# A minibinder for the Sce7726 family protein, substitution by substitution

The target was a Sce7726 family protein from the Cyanobacteriota/Melainabacteria group, or possibly one domain of it.

Target sequence: MEGSFRVDLAVINSRLHGYEIKSFSDNLDRLPSQQLTYSKIFDRMTLVADERHVAKAVEIVPQWWGLISSRTTKGVTVLNEIWPSRQNLDIDPYALSQLLWRDEALDALRQRGLDRGVRTKPRKVIWQALAACFTLEEIRTVIRQKLAGRKNWRRQAYS

Starting binder sequence: MSELKKLEEAVVMEPLREALKKGVRHIFLYFRPSPKKNTWTIYLYEGDEKGNISKYVGEVKKQ

In silico complex, binder last:
């Protein structure tokens, strides 16, 4: 995720809820890899799938993902919740930390006096330090705080 | 189900319909707290790598 949200829609508050869309014209080829990535990060995930994809998509995503079916007819889209999402119990702290830009992750370490030795390191090293030194809830708190201050949410920086 | 989660579900449906209808992706619904008013201000972010198209969606009371 490397400093950005790559799901089709994200709701951001005290928790992260991602929504992945598989429209009528999409295929499901990327869904297995997408679900592996997203299931490490989001507190809740919901698949929004055209009716024609539902049966196959159910076999791909974990049961804790929510499921909404869609049907679009002559420009009118109807959504039907088949089942709600449940809480993700298997969030990876390193994967979650990757939502932070390098400077944001470094600032979180600095505020606790943990930035010495990593100030010039690549962002992977800084994310590893955050994951090693912070609890999952502390990482969530950092993410909420940094996202609240972002002015350009789609920017990525190298190094 | 928490009150915030119910609000999220209510707010998300129209952006999802629009995304399906128009083929738009990479949408962010950010719930920004407003301590003065005890409310959530909701912003929708949509766009390219510049990431700065935002739209005021509304304001709802915290429960």
């Amino acid at each position: 995720m490397e400093g950005s949200f790559r799901v089709d829609l994200a709701v951001i508050n005290s928790r992260l809820h991602g929504y992945e869309i598989k429209s009528f014209s999409d295929n499901l080829d990327r869904l297995p890899s997408q679900q592996l990535t997203y299931s490490k990060i989001f507190d809740r995930m919901t698949l929004v799938a055209d009716e024609r994809h539902v049966a196959k998509a159910v076999e791909i995503v974990p049961q804790w993902w929510g499921l909404i079916s869609s049907r679009t007819t002559k420009g009118v889209t109807v959504l039907n919740e088949i089942w709600p999402s449940r809480q993700n119990l298997d969030i990876d702290p390193y994967a979650l930390s990757q939502l932070l830009w390098r400077d944001e992750a470094l600032d979180a370490l600095r505020q606790r006096g943990l930035d010495r030795g990593v100030r010039t390191k690549p962002r992977k090293v800084i994310w590893q330090a955050l994951a090693a030194c912070f609890t999952l809830e502390e990482i969530r708190t950092v993410i909420r705080q940094k996202l609240a201050g972002r002015k350009n949410w789609r920017r990525q920086a190298y190094s | 189900m928490s009150e915030l989660k119910k609000l999220e579900e209510a707010v998300v449906m129209e952006p999802l319909r629009e995304a399906l209808k128009k083929g738009v992706r990479h949408i962010f619904l950010y719930f920004r707290p407003s301590p003065k008013k005890n409310t959530w201000t909701i912003y929708l972010y949509e766009g390219d790598e510049k990431g700065n198209i935002s739209k005021y969606v509304g304001e709802v009371k915290k429960q």

All structures and binding outcomes described here are computational predictions, and none has been measured.

## Round 1: L29D

L29D, in the binder's first strand, gave a far lower predicted affinity than the starting design. Leu29 had formed backbone hydrogen bonds with target Ala10 and Ile12 while its side chain rested on target Val11. The aspartate variant could not be placed reliably, probably because burying a charge against valine costs the carboxylate its water and offers no partner in return.

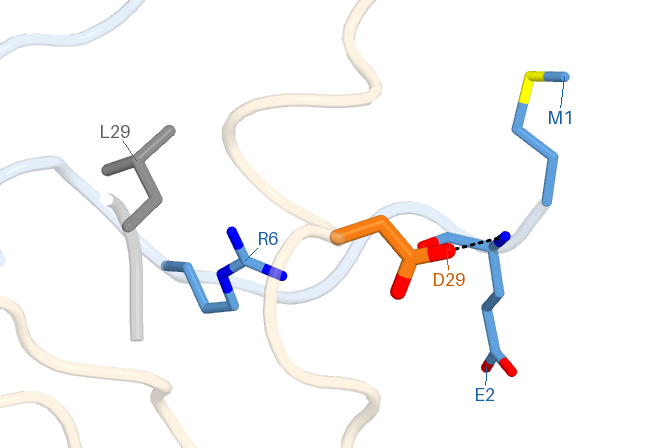
L29D near target Met1, Glu2 and Arg6, with the old binder overlaid on the new pose, the old side chain gray, the new one orange and target residues blue. Dashes in these pictures mark polar contacts in a single prediction; the text counts only contacts that most of the models share.

## Round 2: Y45F

Y45F, in the second strand, underperformed badly in silico. Tyr45 had lain against target Trp153, whereas the phenylalanine variant yielded no trustworthy complex. Only a hydroxyl was removed, and it had no identified hydrogen bond to the target, so the contacts did not explain a loss this large.

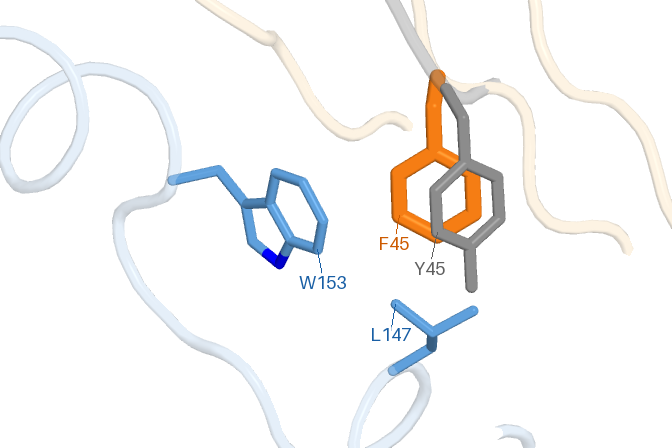
Y45F with target Leu147 and Trp153, the old binder overlaid on the new pose.

## Round 3: I27S

The first-strand substitution I27S was expected to reduce affinity sharply. Ile27 had paired its backbone with target Asp8 and Ala10 and covered target Leu9; with serine, the binding mode became uncertain. Serine can make the same backbone bonds, which suggested that the branched, hydrophobic side chain helped hold the strand in place.

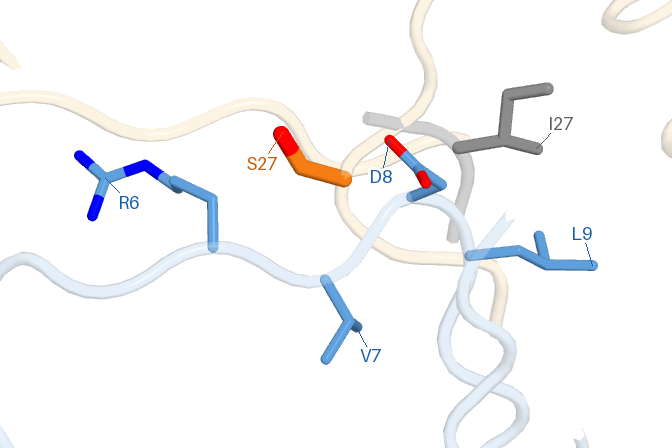
I27S beside target Arg6, Val7, Asp8 and Leu9.

## Round 4: L16F

With L16F, in the binder's helix, predicted affinity was much lower. Leu16 had nestled among target Leu9, Tyr19, Ile21, Val48 and Leu79, and no dependable arrangement emerged for its replacement. Phenylalanine is also hydrophobic, but its larger, rigid ring probably did not fit this pocket.

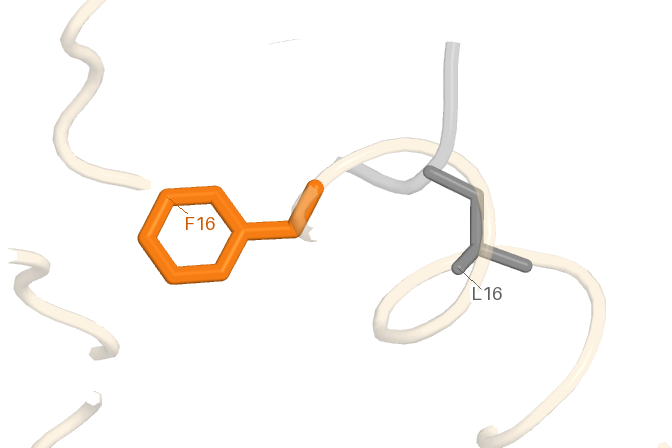
L16F with the old binder overlaid on the new pose and no target residue near enough to draw.

## Round 5: Y30L

Y30L underperformed the starting design in silico. Leucine kept this first-strand position in touch with target Ile12 and Ala148, but neighbouring binder Phe31 lost its contact with target Asn13. The broader tyrosine may have seated this end of the strand better.

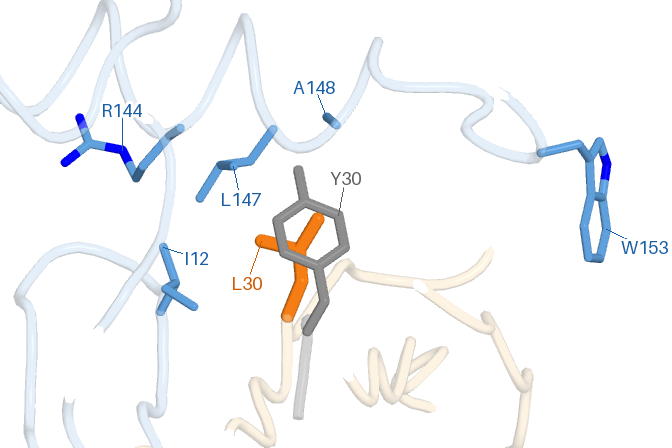
Y30L among target Ile12, Arg144, Leu147, Ala148 and Trp153.

## Round 6: G51W

Predicted affinity was far lower after G51W, in the third strand. Gly51 had only grazed target Trp153 and Arg154, and the tryptophan variant had no convincing placement. A large side chain may have lacked room here, or disfavoured a backbone shape that glycine adopts easily.

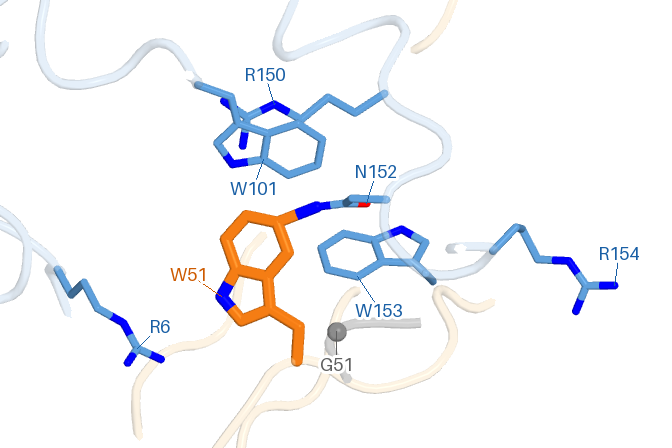
G51W with nearby target residues, including Arg150, Trp153 and Arg154.

## Round 7: M13R

M13R, in the helix, left predicted affinity about the same and was not kept. Met13 had leaned on target Leu79, whereas arginine hydrogen-bonded to that residue's backbone. Binder Glu8 gained a hydrogen bond to target Tyr19, while binder Val12 and Phe31 lost contact with target Leu9 and Asn13, respectively. The polar gains may have offset the lost packing.

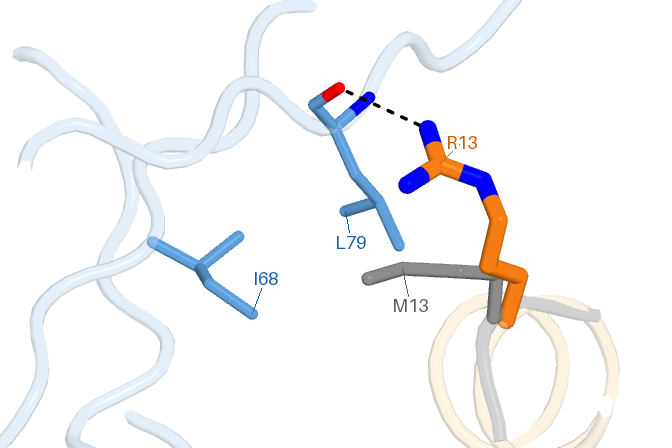
M13R next to target Ile68 and Leu79.

## Round 8: G47E

G47E, in the second strand, was expected to reduce affinity greatly. Gly47 had made no lasting contact with the target, yet the glutamate variant could not be positioned with confidence. The interface offered no explanation, though a disturbance of the binder's own fold was possible.

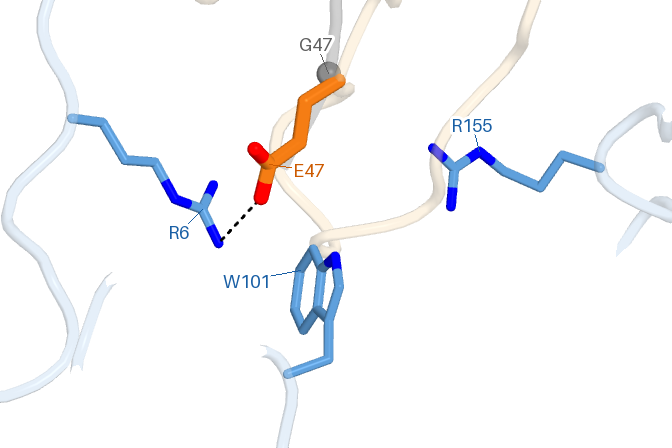
G47E near target Arg6, Trp101 and Arg155, the old binder overlaid on the new pose.

## Round 9: K5E

The helix substitution K5E outperformed the starting design in silico and gave a new best design so far. Lys5 had pressed against target Arg44, bringing two positive charges together. Glutamate only brushed that arginine, so relief of repulsion was a likelier cause than a new close ion pair. Binder Phe28 also picked up a contact with target Leu147.

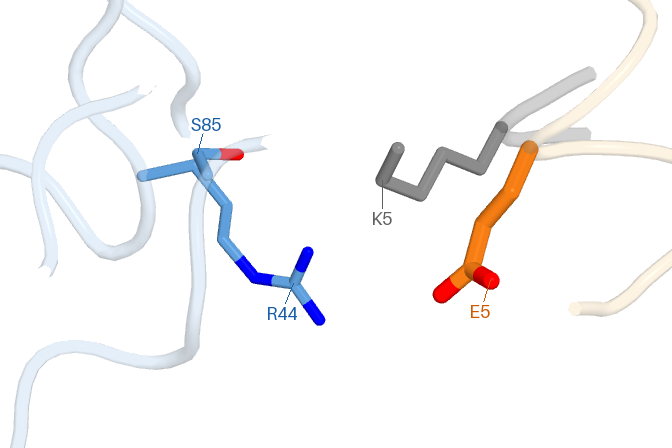
K5E with target Arg44 and Ser85.

## Round 10: V12R

Added to the K5E design, V12R made predicted affinity much lower. Val12, in the helix, had sat against target Leu9 and Tyr19. Arginine kept the Tyr19 contact and formed a salt bridge with target Glu81, but lost Leu9, and the binder adopted a different pose. The new ion pair apparently could not replace the fit of a small hydrophobic residue.

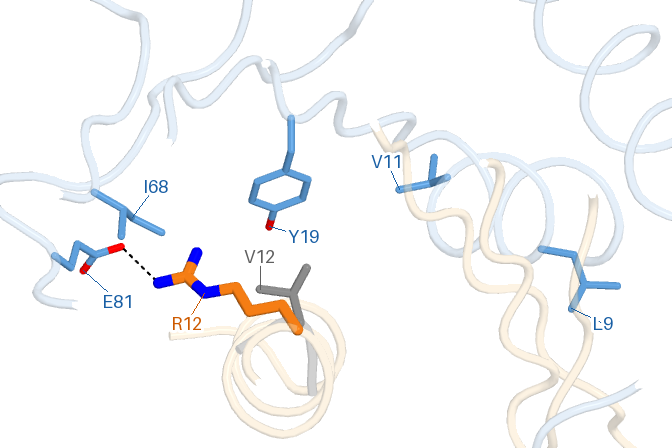
V12R among target Leu9, Val11, Tyr19, Ile68 and Glu81.

## Round 11: H26F

In silico, H26F underperformed the best design so far by a wide margin. His26, in the loop before the first strand, had shared a backbone hydrogen bond with target Asp8; phenylalanine merely skimmed target Val7 and Asp8. The binder shifted, and its Arg25 lost both a salt bridge to target Asp8 and packing against Asp8 and Ile21. The larger, nonpolar ring seemed to unseat the loop.

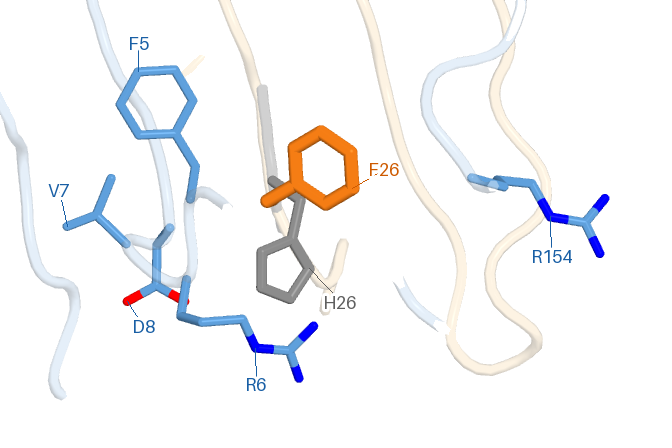
H26F near target Phe5, Arg6, Val7, Asp8 and Arg154.

## Round 12: F31I

F31I, in the first strand, was expected to enhance affinity and was carried forward with K5E. Isoleucine retained the backbone hydrogen bond to target Ile12 but gave up phenylalanine's packing against target Val11 and Asn13, and binder Phe28 lost touch with target Leu147. These losses did not account for the gain. One possibility was that isoleucine, being β-branched, better supported the strand conformation.

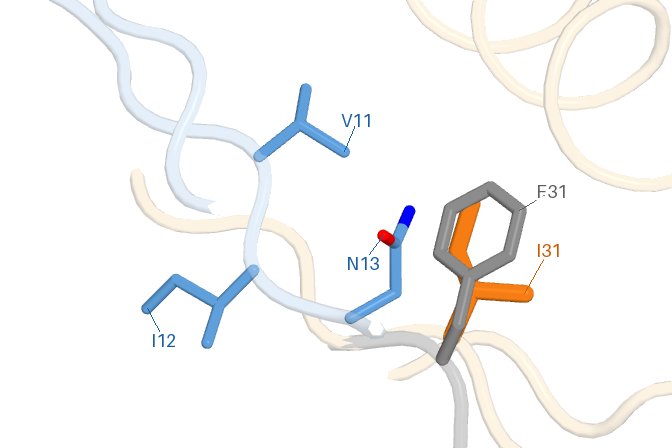
F31I alongside target Val11, Ile12 and Asn13.

## Round 13: M13R

On the K5E/F31I design, M13R made little difference to predicted affinity, and methionine stayed. Met13 had touched target Ile68 and Leu79. Arginine lost Ile68 but lay against Leu79 and hydrogen-bonded to its backbone, while binder Arg25 gained a salt bridge with target Asp26. Both tests suggested that this position tolerated either long, flexible side chain.

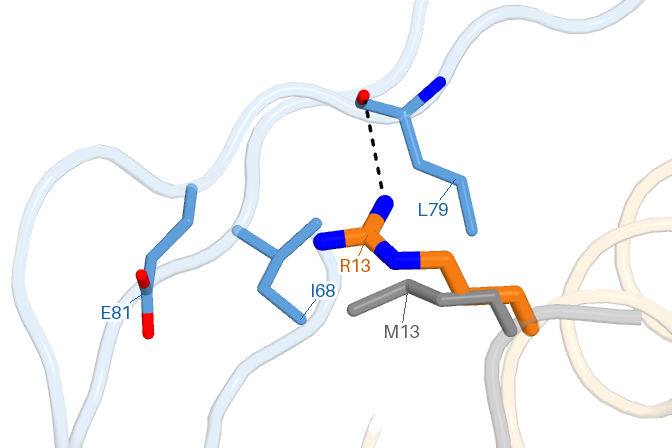
M13R with target Ile68, Leu79 and Glu81.

## Round 14: L29D

L29D, now applied to K5E/F31I, heavily underperformed that design in silico. Leucine had again contacted target Val11 and paired with the backbone of target Ala10 and Ile12, and aspartate again left the complex unresolved. The repeat supported the idea that a negative charge was poorly suited to the middle of this strand pairing.

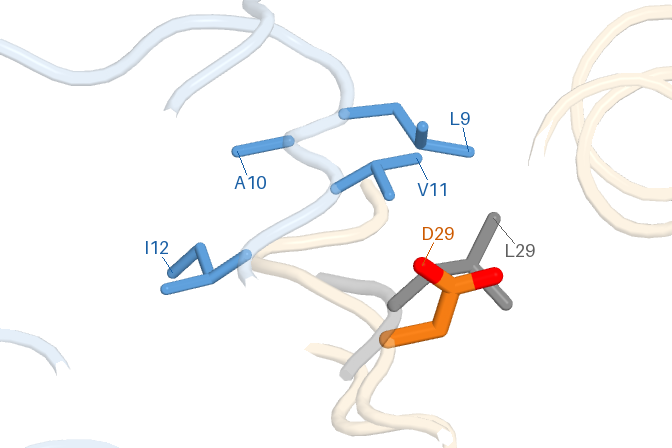
L29D beside target Leu9, Ala10, Val11 and Ile12.

## Round 15: G58L

Predicted affinity was lower with G58L, in the third strand. Neither glycine nor leucine engaged the target consistently, and binder Phe28 even regained its contact with target Leu147. The contacts left the decline unexplained.

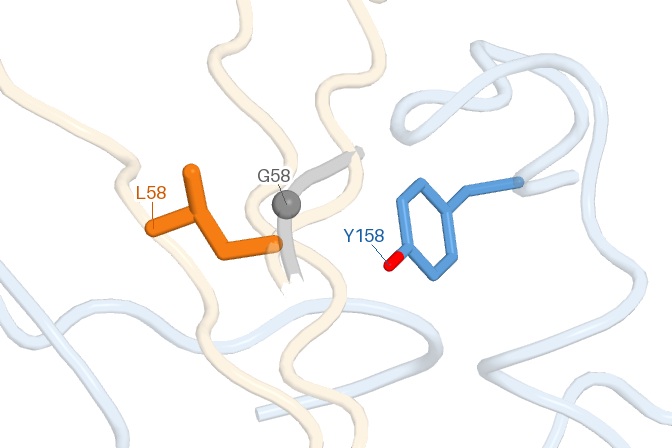
G58L with target Tyr158.

## Round 16: R25P

The loop substitution R25P was expected to reduce affinity severely. Arg25 had rested against target Asp8 and Ile21 and formed a salt bridge with the aspartate, which proline scarcely reached. Binder Val24 gained contact with target Asp8, but binder His26 lost its backbone bond there, and binder Glu8 lost a salt bridge with target Arg15. Removing the charge and constraining the loop probably both contributed.

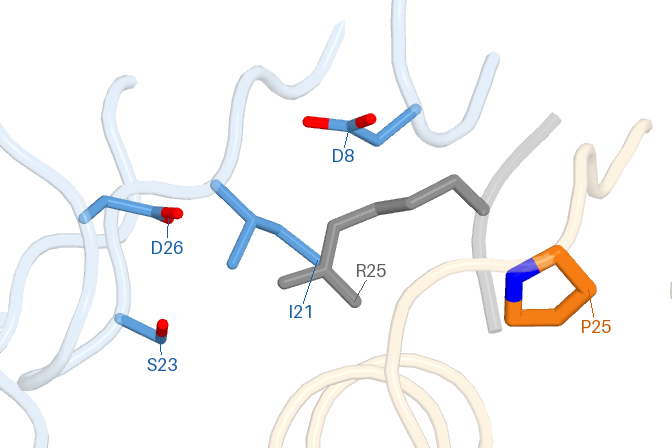
R25P near target Asp8, Ile21, Ser23 and Asp26.

## Round 17: P15A

P15A gave a higher predicted affinity and joined K5E/F31I in the best design so far. Proline and alanine alike made only glancing contact with target Leu9. Proline lacks the backbone NH that a helix uses for hydrogen bonding, so alanine may have relaxed the helix and let the binder settle differently.

Along the binder's first strand, Phe28 reached target Leu147, Tyr30 hydrogen-bonded to the backbone of target Ala148, and the Ile31 backbone bonded to target Asn13. Meanwhile, binder Leu4 left target Asn13, and target Arg15 lost its packing with binder Glu5 and its salt bridge with binder Glu8.

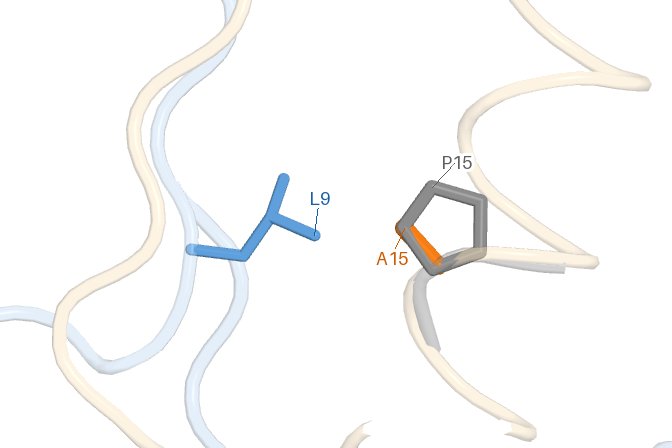
P15A next to target Leu9.

## Round 18: L16F

Tested on K5E/P15A/F31I, L16F greatly underperformed in silico. Leu16 had still occupied the pocket of target Leu9, Tyr19, Ile21, Val48 and Leu79, and phenylalanine once more produced no credible binding mode. The apparent limit on size or shape held with or without the neighbouring proline.

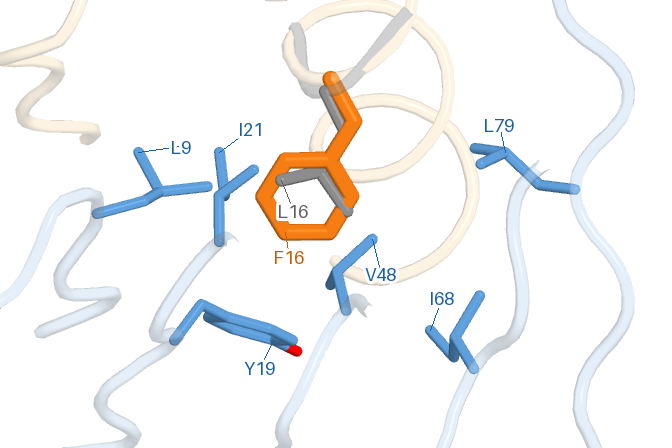
L16F among target Leu9, Tyr19, Ile21, Val48, Ile68 and Leu79.

## Round 19: G51Y

With G51Y, predicted affinity was far lower than for the best design so far. Gly51 had lightly touched target Arg155, while tyrosine found no stable partner. Binder Phe28 lost target Ala10 and Leu147, and binder Leu29 lost target Leu9. New contacts from binder His26 to target Arg6, and from binder Tyr30 and Ile31 to target Ile12, apparently did not compensate. Together with G51W, this suggested that the position needed glycine's small size or backbone freedom.

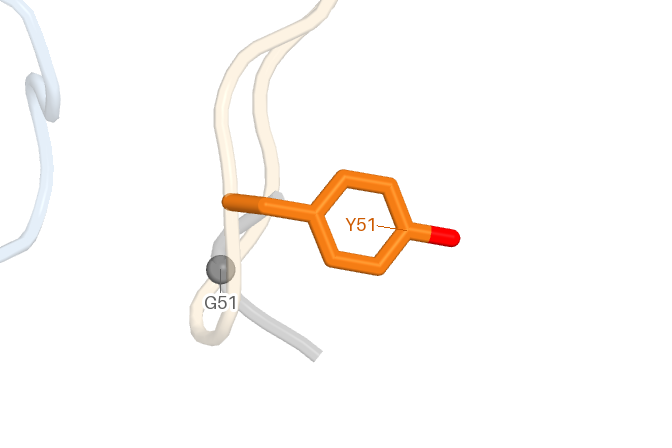
G51Y with the old binder overlaid on the new pose and no target residue within drawing range.

## The overall best design

The best design of the series carried K5E/P15A/F31I, and its predicted affinity was far higher than that of the starting design, with a confidently modelled interface.

Final sequence: MSELEKLEEAVVMEALREALKKGVRHIFLYIRPSPKKNTWTIYLYEGDEKGNISKYVGEVKKQ

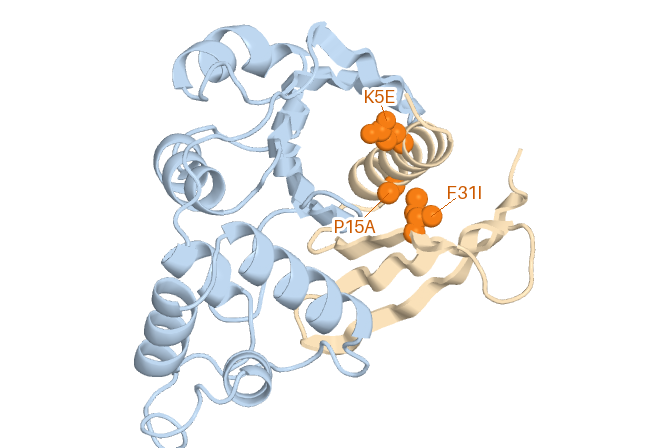
The whole final complex, with the target pale blue, the binder pale orange and the K5E/P15A/F31I side chains as orange spheres.

## What this target wants from a binder

The predictions favoured a binder whose residues 26 to 31 hydrogen-bonded through their backbone along target Asp8 to Asn13. That segment carried hydrophobic Ile27 and Leu29, aromatic Phe28 and Tyr30, and isoleucine in preference to phenylalanine at position 31. In the preceding loop, positively charged Arg25 and polar His26 suited the surroundings of target Asp8. Binder Tyr45, against target Trp153, fared better with its hydroxyl.

In the binder's helix, the models preferred leucine at position 16 for the hydrophobic pocket, compact valine at 12, alanine over proline at 15, and glutamate over lysine at 5. That glutamate formed a salt bridge with target Arg15 in the final model. Position 13 accepted methionine or arginine.

The predictions argued against serine at binder position 27, aspartate at 29, arginine at 12, proline at 25, and phenylalanine at 16 or 26. They also favoured keeping binder Gly47, Gly51 and Gly58: these made little or no contact with the target, yet every larger side chain tried there lowered predicted affinity.